Researcher: The target is a bacterial metal-sensitive transcriptional regulator.

Target sequence: MNKNICHPEKIVSQLHRIEGQVRAVEKMYNEKRDVEDIIRVVMAARASLDSVTRLLVDDKVSGCYDKSKVVKKKELLKLIDVFFNIT

Starting antibody Fv: VH: EVQLVESGAEVKKPGSSVKVSCKASGDSFAFYILSWVRQAPGQGLEWMGGIIPIADMTNYAQKFQGRVTITADESTSTAYMELSSLRSEDTAVYYCARDLNDVFPDGDIAYALAVWGQGTTVTVSS VL: QSALTQPASVSGSLGQSVTISCTGSSSDVGSYGDISWYQQHPGKAPNLMIYDTKRASGVSNRFSGSKSGNTASLTISGLQAEDEADYYCSSEYGYLRYVFGGGTKLTVL

A model of the two together, with the target as the first chain:
């Protein structure tokens, strides 16, 4: 069986990055930076949140939060595909 | 391909200030994190601080808080690091370094200092 | 105060492999994120070798990075004389903060 790999440090690191991106958006907005530049930073923050979501789902599937409920990978790949295709 | 070119070596007296420049070639200067890293003779690398030029957003290592100021001029694609109240232990090579990715990457992106300037030697002596 | 601990030195013979460790503290820096590795020859600027587990552009496949728990590792296989240098690990956390390990001197015997 595959070794369970969990990403707690990476998830927290990504959340810190998102905090910085949101802070940059606020600063740019208050300084009246070009709206297109602000939107680029907003979109980067959105992509970073999507990355965290993927890591959380991967960790859930791997049993990182409840080892008695390790879910079969194939059953969850369908849900992951639906989730990312919505966004 | 981006290159970082730093200003020339400086000799300073204790108590004075030094301002080192770092000029970037290529596009998108404002959208990349730029850091300053120093190295005293025979010692390791020490991160001093960095800037996100598009947001004029800075952060400094606690050791340098209050003595270092990092700024950027988007029109000239140049970043500056000013270190005040110089002491002999500030004698070091000062590098600027740019992050691998801009602040707007798609997906899961690692950040790392991919492009380095040639270093600026600052000597502090009486 | 180094949140990333590296051995002061390692050595290896030509053609063999060496591994340099980089161990993070879980308390001081918070969780460290992606680990990057830099090579520095005397008198030169550092050069990015590995970011996370990926090789930087132009870096030989003799260099590989891995991570297990709080320890990242740089492995250099097929040691060559030019691999003799100082090696630093680095971690970023938050959006605009980096920390370096103390550095490891690699001697090729």
């Amino acid at each position: 069986m595959n070794k369970n790999i969990c990403h707690p440090e990476k998830i927290v690191s990504q959340l810190h990055r998102i905090e910085g991106q949101v802070r940059a958006v606020e600063k740019m907005y208050n300084e009246k930076r070009d709206v297109e530049d602000i939107i680029r930073v907003v979109m980067a923050a959105r992509a970073s949140l999507d990355s965290v979501t993927r890591l959380l789902v991967d960790d859930k599937v791997s049993g990182c939060y409840d080892k008695s409920k390790v879910v079969k990978k194939k059953e969850l790949l369908k849900l992951i595909d639906v989730f990312f295709n919505i966004t | 391909e981006v290159q970082l070119v730093e200003s020339g070596a400086e000799v300073k007296k204790p108590g004075s200030s030094v301002k080192v420049s770092c000029k970037a070639s290529g596009d998108s200067f404002a959208f990349y994190i730029l850091s300053w890293v120093r190295q005293a003779p025979g010692q390791g690398l020490e991160w001093m601080g960095g800037i996100i030029p598009i947001a004029d957003m800075t952060n400094y290592a606690q050791k340098f808080q209050g003595r270092v100021t990092i700024t950027a001029d988007e029109s000239t694609s140049t970043a500056y690091m000013e270190l005040s109240s110089l002491r002999s232990e500030d004698t070091a090579v000062y590098y600027c370094a740019r992050d691998l990715n801009d602040v707007f990457p798609d997906g899961d992106i690692a950040y790392a200092l991919a492009v380095w300037g040639q270093g600026t030697t600052v000597t502090v002596s009486s | 105060q180094s949140a990333l601990t590296q051995p002061a030195s390692v050595s290896g013979s030509l053609g063999q492999s060496v591994t340099i460790s980089c161990t993070g503290s879980s308390s001081d820096v918070g969780s460290y994120g992606d680990i990057s590795w830099y090579q520095q020859h005397p008198g030169k600027a550092p050069n990015l070798m590995i970011y996370d587990t990926k090789r930087a552009s132009g870096v030989s496949n003799r260099f590989s990075g891995s991570k297990s728990g709080n320890t990242a590792s740089l492995t250099i296989s097929g040691l060559q004389a030019e691999d003799e240098a100082d090696y630093y690990c680095s971690s970023e956390y938050g959006y605009l903060r980096y920390v370096f390990g103390g550095g490891t001197k690699l001697t090729v015997l």

Modeller: All structures and binding outcomes here are computed predictions, not laboratory measurements.

Researcher: Numbering sequentially along each chain, what does light Y95F do?

Modeller: It ranks about the same, so the starting design remains the running best. Light Tyr95, in CDR-L3, lies against target Arg17, Gly20 and Gln21. Phenylalanine keeps Arg17 and Gly20 but trades Gln21 for His16, while heavy Ile54 loses a backbone hydrogen bond to target Arg33. The ring seems to matter more than its hydroxyl.

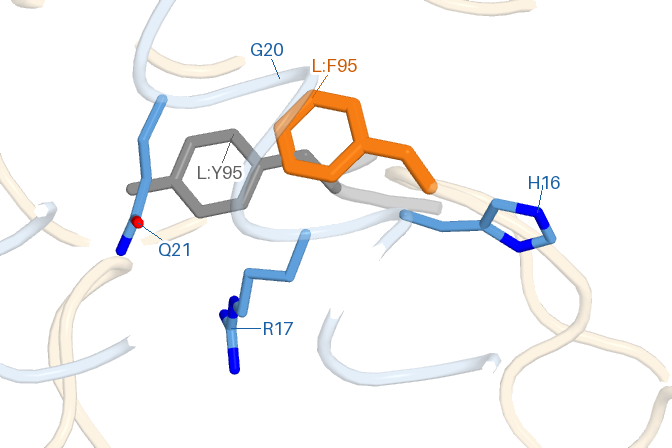
Light Y95F, with the old side chain gray, the new one orange, and target His16, Arg17, Gly20 and Gln21 blue. These views use one predicted model apiece and draw its polar contacts as dashes; the description keeps to bonds found in a majority of the models.

Researcher: What about heavy A55G, in CDR-H2?

Modeller: That swap is expected to hurt. Heavy Ala55 nestles against target Ala24 and Met28 and makes a backbone hydrogen bond to Lys27. The mutant cannot be placed reliably on the target, so I can only infer that removing the methyl group costs packing and loosens the loop.

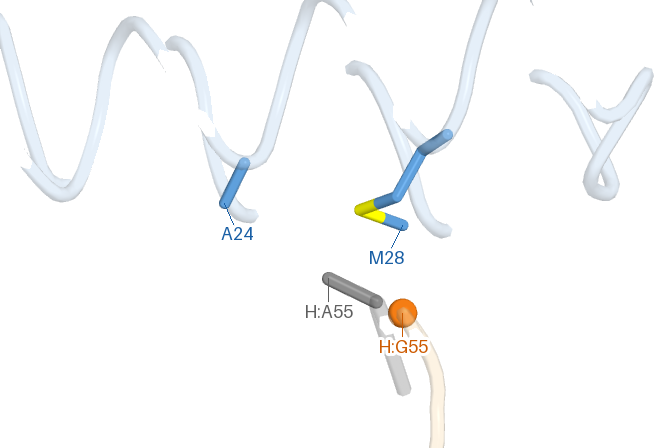
Heavy A55G overlaid on the earlier pose, beside target Ala24 and Met28.

Researcher: And heavy M57E, in the same loop?

Modeller: It ranks lower. Heavy Met57 lies along a target helix at Gly20, Arg23 and Ala24. Glutamate could in principle pair with the arginine, but no dependable pose emerges. A charged group is plausibly a poor cover for the nonpolar surface around the glycine and alanine.

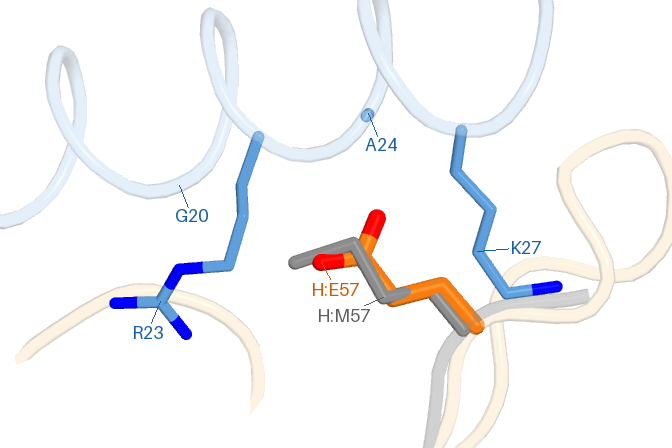
Heavy M57E superimposed on the earlier pose, with target Gly20, Arg23, Ala24 and Lys27.

Researcher: How does light G94N fare?

Modeller: This mutant is predicted to bind worse. Light Gly94, in CDR-L3, only grazes target His16, and the asparagine's placement is uncertain, so the contacts do not explain the result. The loop may need glycine's small size or backbone freedom.

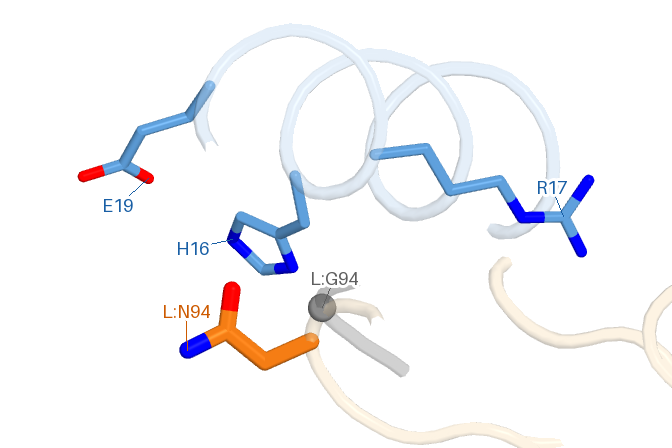
Light G94N laid over the earlier pose, near target His16, Arg17 and Glu19.

Researcher: What happens with heavy I54L?

Modeller: It ranks lower than the running best. Heavy Ile54, in CDR-H2, rests against target Met28, Arg33 and Asp37, with a backbone hydrogen bond to Arg33. The leucine mutant has no trustworthy pose. Since both residues are hydrophobic and equal in size, the position of the branch probably matters.

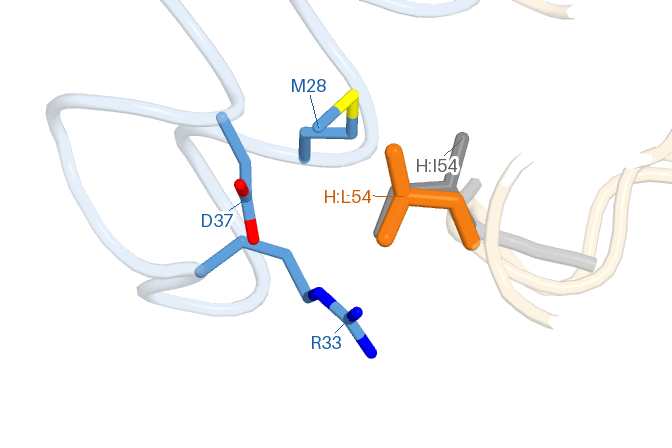
Heavy I54L overlaid on the earlier pose, with target Met28, Arg33 and Asp37.

Researcher: And heavy D56E?

Modeller: It is expected to hurt. Heavy Asp56, also in CDR-H2, makes a backbone hydrogen bond to target Lys27, and the mutant's contacts are too uncertain to read. The charge is unchanged, so the extra methylene may suit the turn less well, as aspartate often supports tight loop shapes.

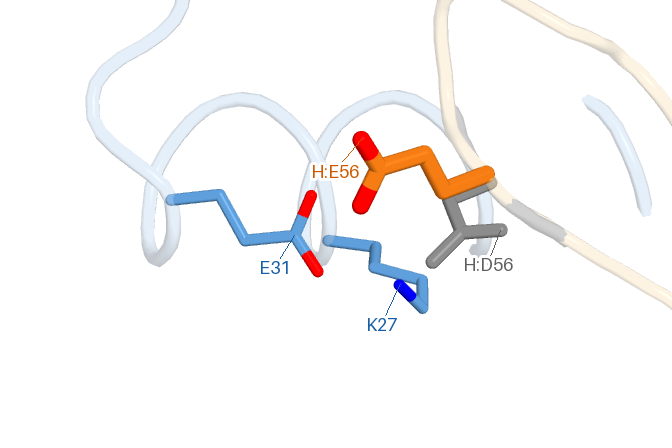
Heavy D56E set onto the earlier pose, beside target Lys27 and Glu31.

Researcher: What does heavy A55F give?

Modeller: A mutant predicted to bind worse. A phenyl ring would need room where alanine's methyl meets target Ala24 and Met28, and no convincing pose appears. Together with the glycine result, this suggests a space that suits a small side chain.

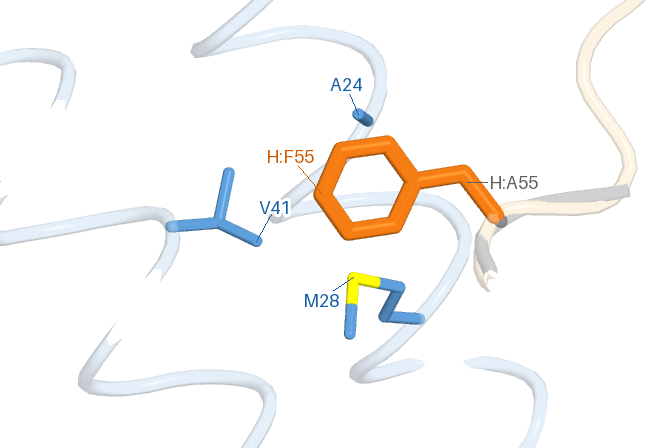
Heavy A55F superimposed on the earlier pose, with target Ala24, Met28 and Val41.

Researcher: How about heavy Y111H, in CDR-H3?

Modeller: That ranks lower. Heavy Tyr111 leans on target Arg17, whereas the histidine mutant cannot be positioned with confidence. Tyrosine's broad, electron-rich ring is generally a good partner for arginine, and the smaller, more polar imidazole is probably a poorer one.

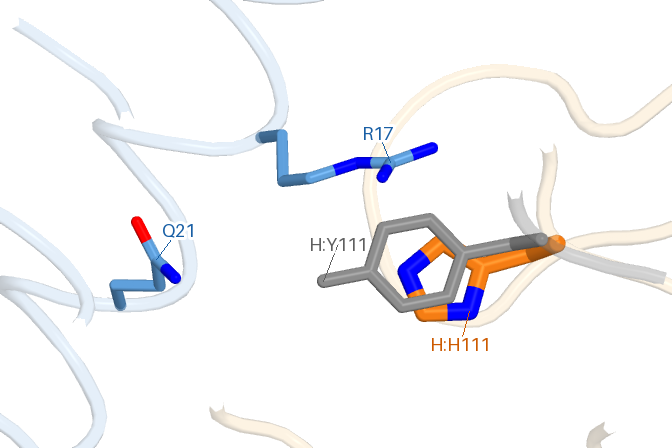
Heavy Y111H with target Arg17 and Gln21.

Researcher: What about heavy P105A, also in CDR-H3?

Modeller: It ranks higher and becomes the running best. Heavy Pro105 only brushes target Ala44 and Ala47, while alanine makes backbone hydrogen bonds to target Arg17 and Gln21. Replacing proline frees the backbone and restores an amide hydrogen, which may let the loop settle against these polar groups.

The pose also shifts. Heavy Phe104 gains contact with target Asp37, heavy Asp106 meets target Ala47, and heavy Gly107 forms a backbone hydrogen bond to target Gln14. In exchange, heavy Phe31 leaves target Arg40, heavy Ile54 leaves target Asp37, and heavy Ala55 loses its bond to target Lys27.

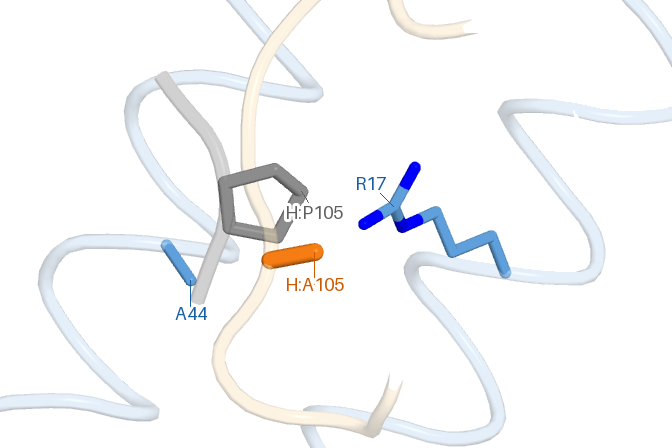
Heavy P105A with target Arg17 and Ala44.

Researcher: With that swap carried forward, what does heavy I54E do?

Modeller: It is predicted to bind far worse. In the shifted pose, heavy Ile54 sits against target Ala24, Met28 and Arg33. Glutamate yields no reliable arrangement. Burying a charge beside alanine and methionine likely costs more than any pairing with the arginine could return.

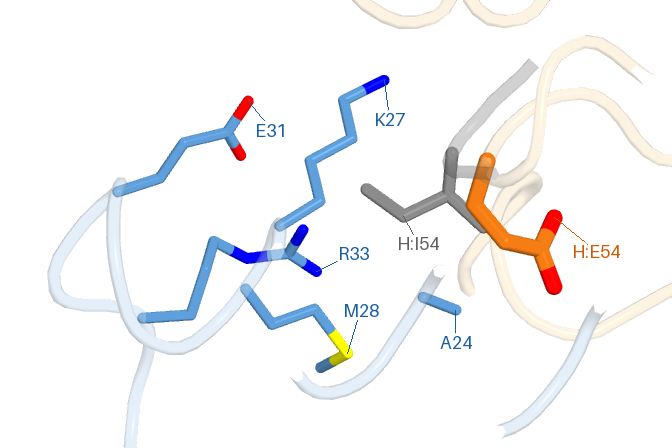
Heavy I54E with target Ala24, Lys27, Met28, Glu31 and Arg33.

Researcher: And heavy V103D?

Modeller: This swap is expected to hurt. Heavy Val103, in CDR-H3, has a backbone hydrogen bond to target Gln21. Aspartate keeps it and adds another to Arg17, but the pose moves. Heavy Phe31, Ala55 and Met57 regain contacts with target Arg40, Lys27 and Arg23, respectively. Meanwhile heavy Phe104 comes away from target Asp37 and Arg40, and heavy Gly107 loses target Gln14. Those CDR-H3 losses appear to outweigh the gains.

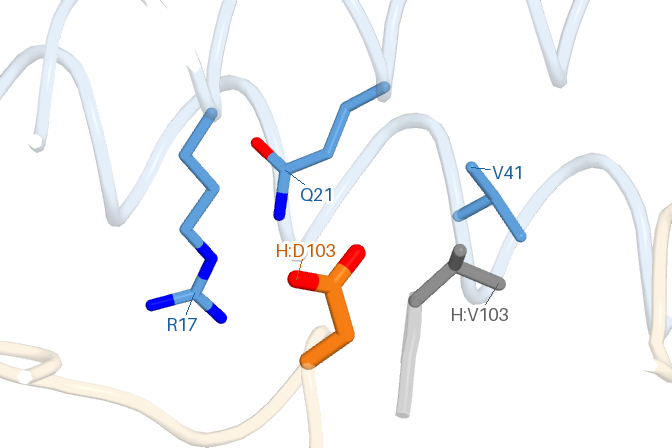
Heavy V103D with target Arg17, Gln21 and Val41.

Researcher: How does heavy D108Y come out?

Modeller: It ranks lower. Heavy Asp108, in CDR-H3, forms a salt bridge with target Lys10. Tyrosine instead hydrogen-bonds to that lysine and lies against both it and target Leu55, while heavy Met57 picks up target Arg23. The added packing apparently fails to make up for the lost charge pair.

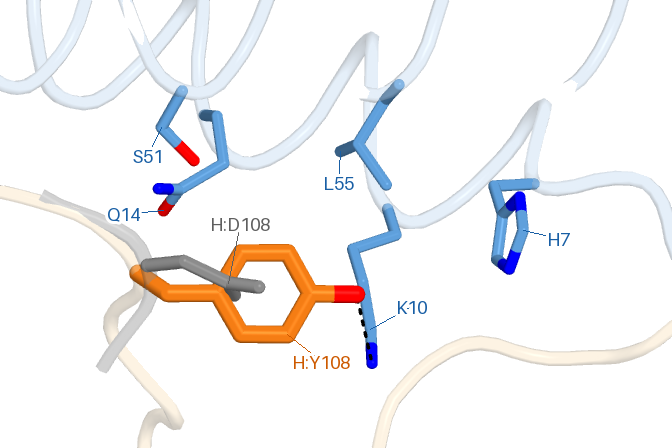
Heavy D108Y with target His7, Lys10, Gln14, Ser51 and Leu55.

Researcher: What about heavy I54M?

Modeller: It is predicted to bind better, and joins heavy P105A in the running best. Methionine keeps isoleucine's contacts with target Ala24, Met28 and Arg33 and also reaches Lys27. Elsewhere, heavy Asp56 settles against target Lys27, heavy Met57 meets target Glu19, and heavy Asn101 gains a hydrogen bond to target Arg17.

A flexible, unbranched, nonpolar chain seems to follow this surface best. That would fit the glutamate and leucine results, although leucine's comes from before the pose shift.

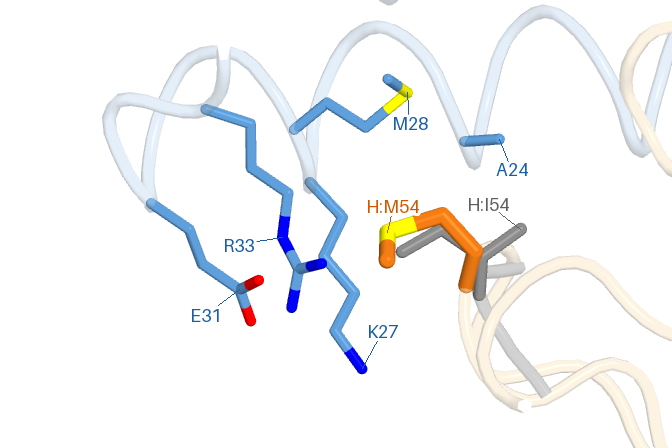
Heavy I54M with target Ala24, Lys27, Met28, Glu31 and Arg33.

Researcher: On that background, what does heavy A55L do?

Modeller: It ranks far lower. Heavy Ala55 now sits against target Gly20, with a backbone hydrogen bond to Arg23. Leucine touches Gly20, Arg23 and Ala24 but lacks that bond. Heavy Pro53 also loses its backbone bond to target Lys27, heavy Asp56 its packing against that lysine, and heavy Met57 its contact with target Glu19. The extra bulk probably props the loop off the helix, again favoring alanine's size.

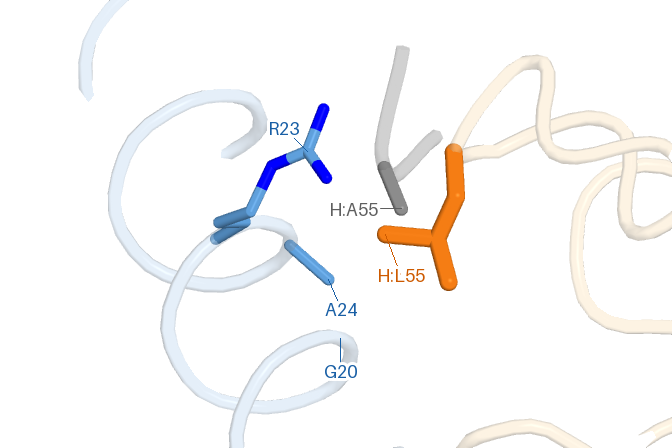
Heavy A55L with target Gly20, Arg23 and Ala24.

Researcher: And heavy N101E, in CDR-H3?

Modeller: It is expected to hurt badly. Heavy Asn101 hydrogen-bonds to target Arg17, and the glutamate mutant has no credible pose. An acid near arginine looks attractive, but this one is longer and lacks asparagine's side-chain hydrogen-bond donor. It may fit poorly in an already acidic loop.

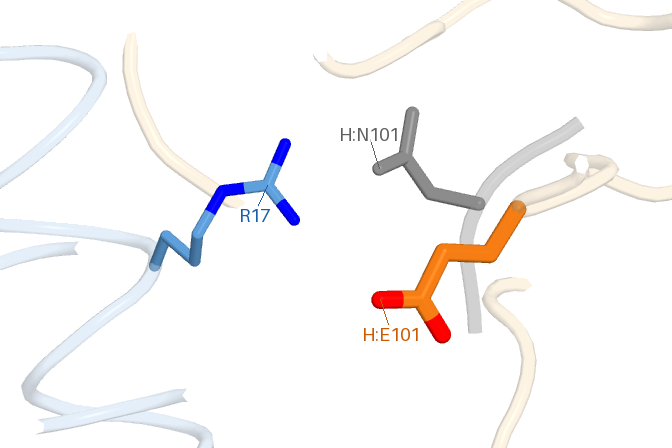
Heavy N101E overlaid on the earlier pose, beside target Arg17.

Researcher: What happens with heavy P53A?

Modeller: The mutant is predicted to bind worse. Heavy Pro53, in CDR-H2, makes a backbone hydrogen bond to target Lys27, and alanine retains it, so the contacts offer no explanation. Proline's rigidity may help hold this loop in shape.

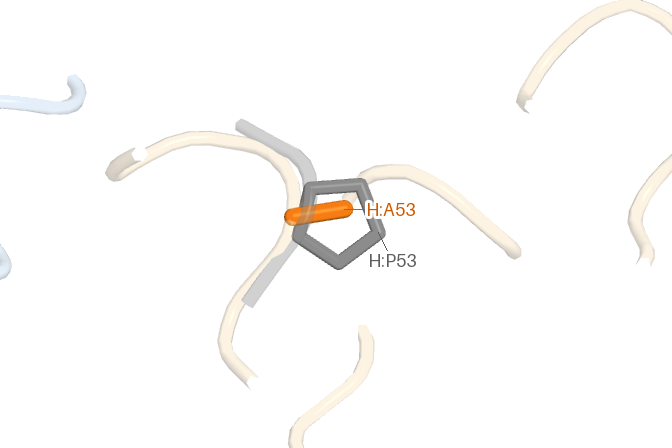
Heavy P53A, with no target residue near enough to be drawn.

Researcher: How about heavy D106G?

Modeller: That swap is expected to help, and it enters the running best. Heavy Asp106, in CDR-H3, has a backbone hydrogen bond to target Arg17 and presses against Ala44 and Ala47. Glycine merely skims target Gln21, Ala44, Ala47 and Ser48.

The surrounding contacts rearrange. Heavy Asn101, Ala105 and Ile109 lose their hydrogen bonds to target Arg17, which gains a salt bridge with light Glu92. Heavy Asp108 recovers its salt bridge with target Lys10, and light Tyr95 meets target Gln21. Removing a charge from a nonpolar patch, and letting the loop flex, may allow these pairings.

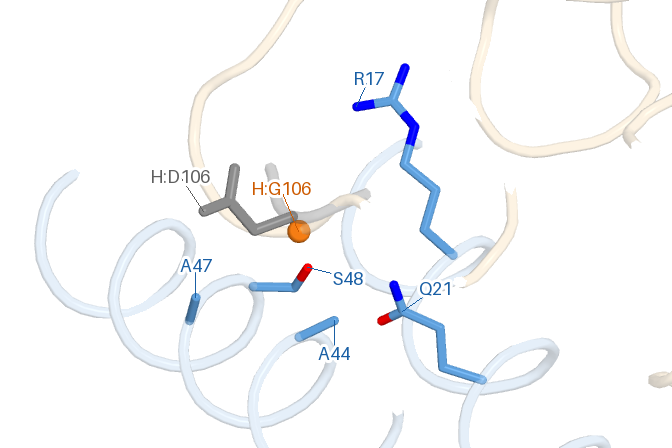
Heavy D106G with target Arg17, Gln21, Ala44, Ala47 and Ser48.

Researcher: Which design is best overall?

Modeller: The one carrying heavy I54M+P105A+D106G. It ranks far higher than the start, and its predicted interface is moderately confident.

Its sequence is: VH: EVQLVESGAEVKKPGSSVKVSCKASGDSFAFYILSWVRQAPGQGLEWMGGIIPMADMTNYAQKFQGRVTITADESTSTAYMELSSLRSEDTAVYYCARDLNDVFAGGDIAYALAVWGQGTTVTVSS VL: QSALTQPASVSGSLGQSVTISCTGSSSDVGSYGDISWYQQHPGKAPNLMIYDTKRASGVSNRFSGSKSGNTASLTISGLQAEDEADYYCSSEYGYLRYVFGGGTKLTVL

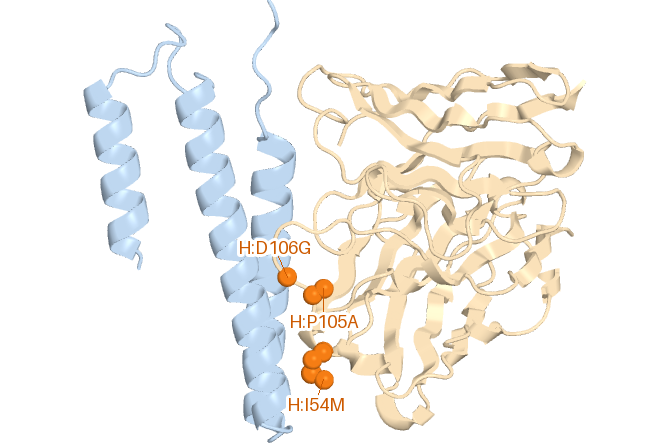
The whole final complex, with the target pale blue, the binder pale orange and the side chains that differ from the start as orange spheres.

Researcher: What does this target want from a binder?

Modeller: The predictions favor a CDR-H2 lying close along target Gly20 to Met28, with backbone hydrogen bonds to Arg23 and Lys27. In the heavy chain, that means rigid Pro53, flexible nonpolar Met54, small Ala55, short acidic Asp56 pairing with target Lys27, and nonpolar Met57.

In CDR-H3, they favor small residues at heavy positions 105 and 106, with the loop's backbone bonding to target Gln14, Gln21 and Ser48. Aromatic heavy Phe104 covers target Asp37, Arg40 and Val41.

Target Arg17 is modelled among rings and acids: heavy Tyr111, light Tyr95, where phenylalanine serves about equally in the starting design, and light Asp34 and Glu92. Further salt bridges join heavy Asp108 to target Lys10 and heavy Glu74 to target Arg33.

The predictions disfavor new acids at heavy 54, 57, 101 and 103, despite nearby target arginines. They also argue against glycine or bulk at heavy 55, alanine at heavy 53, tyrosine at heavy 108, histidine at heavy 111 and asparagine at light 94. Even the conservative heavy swaps I54L and D56E rank lower, suggesting that this surface selects for shape as well as chemistry.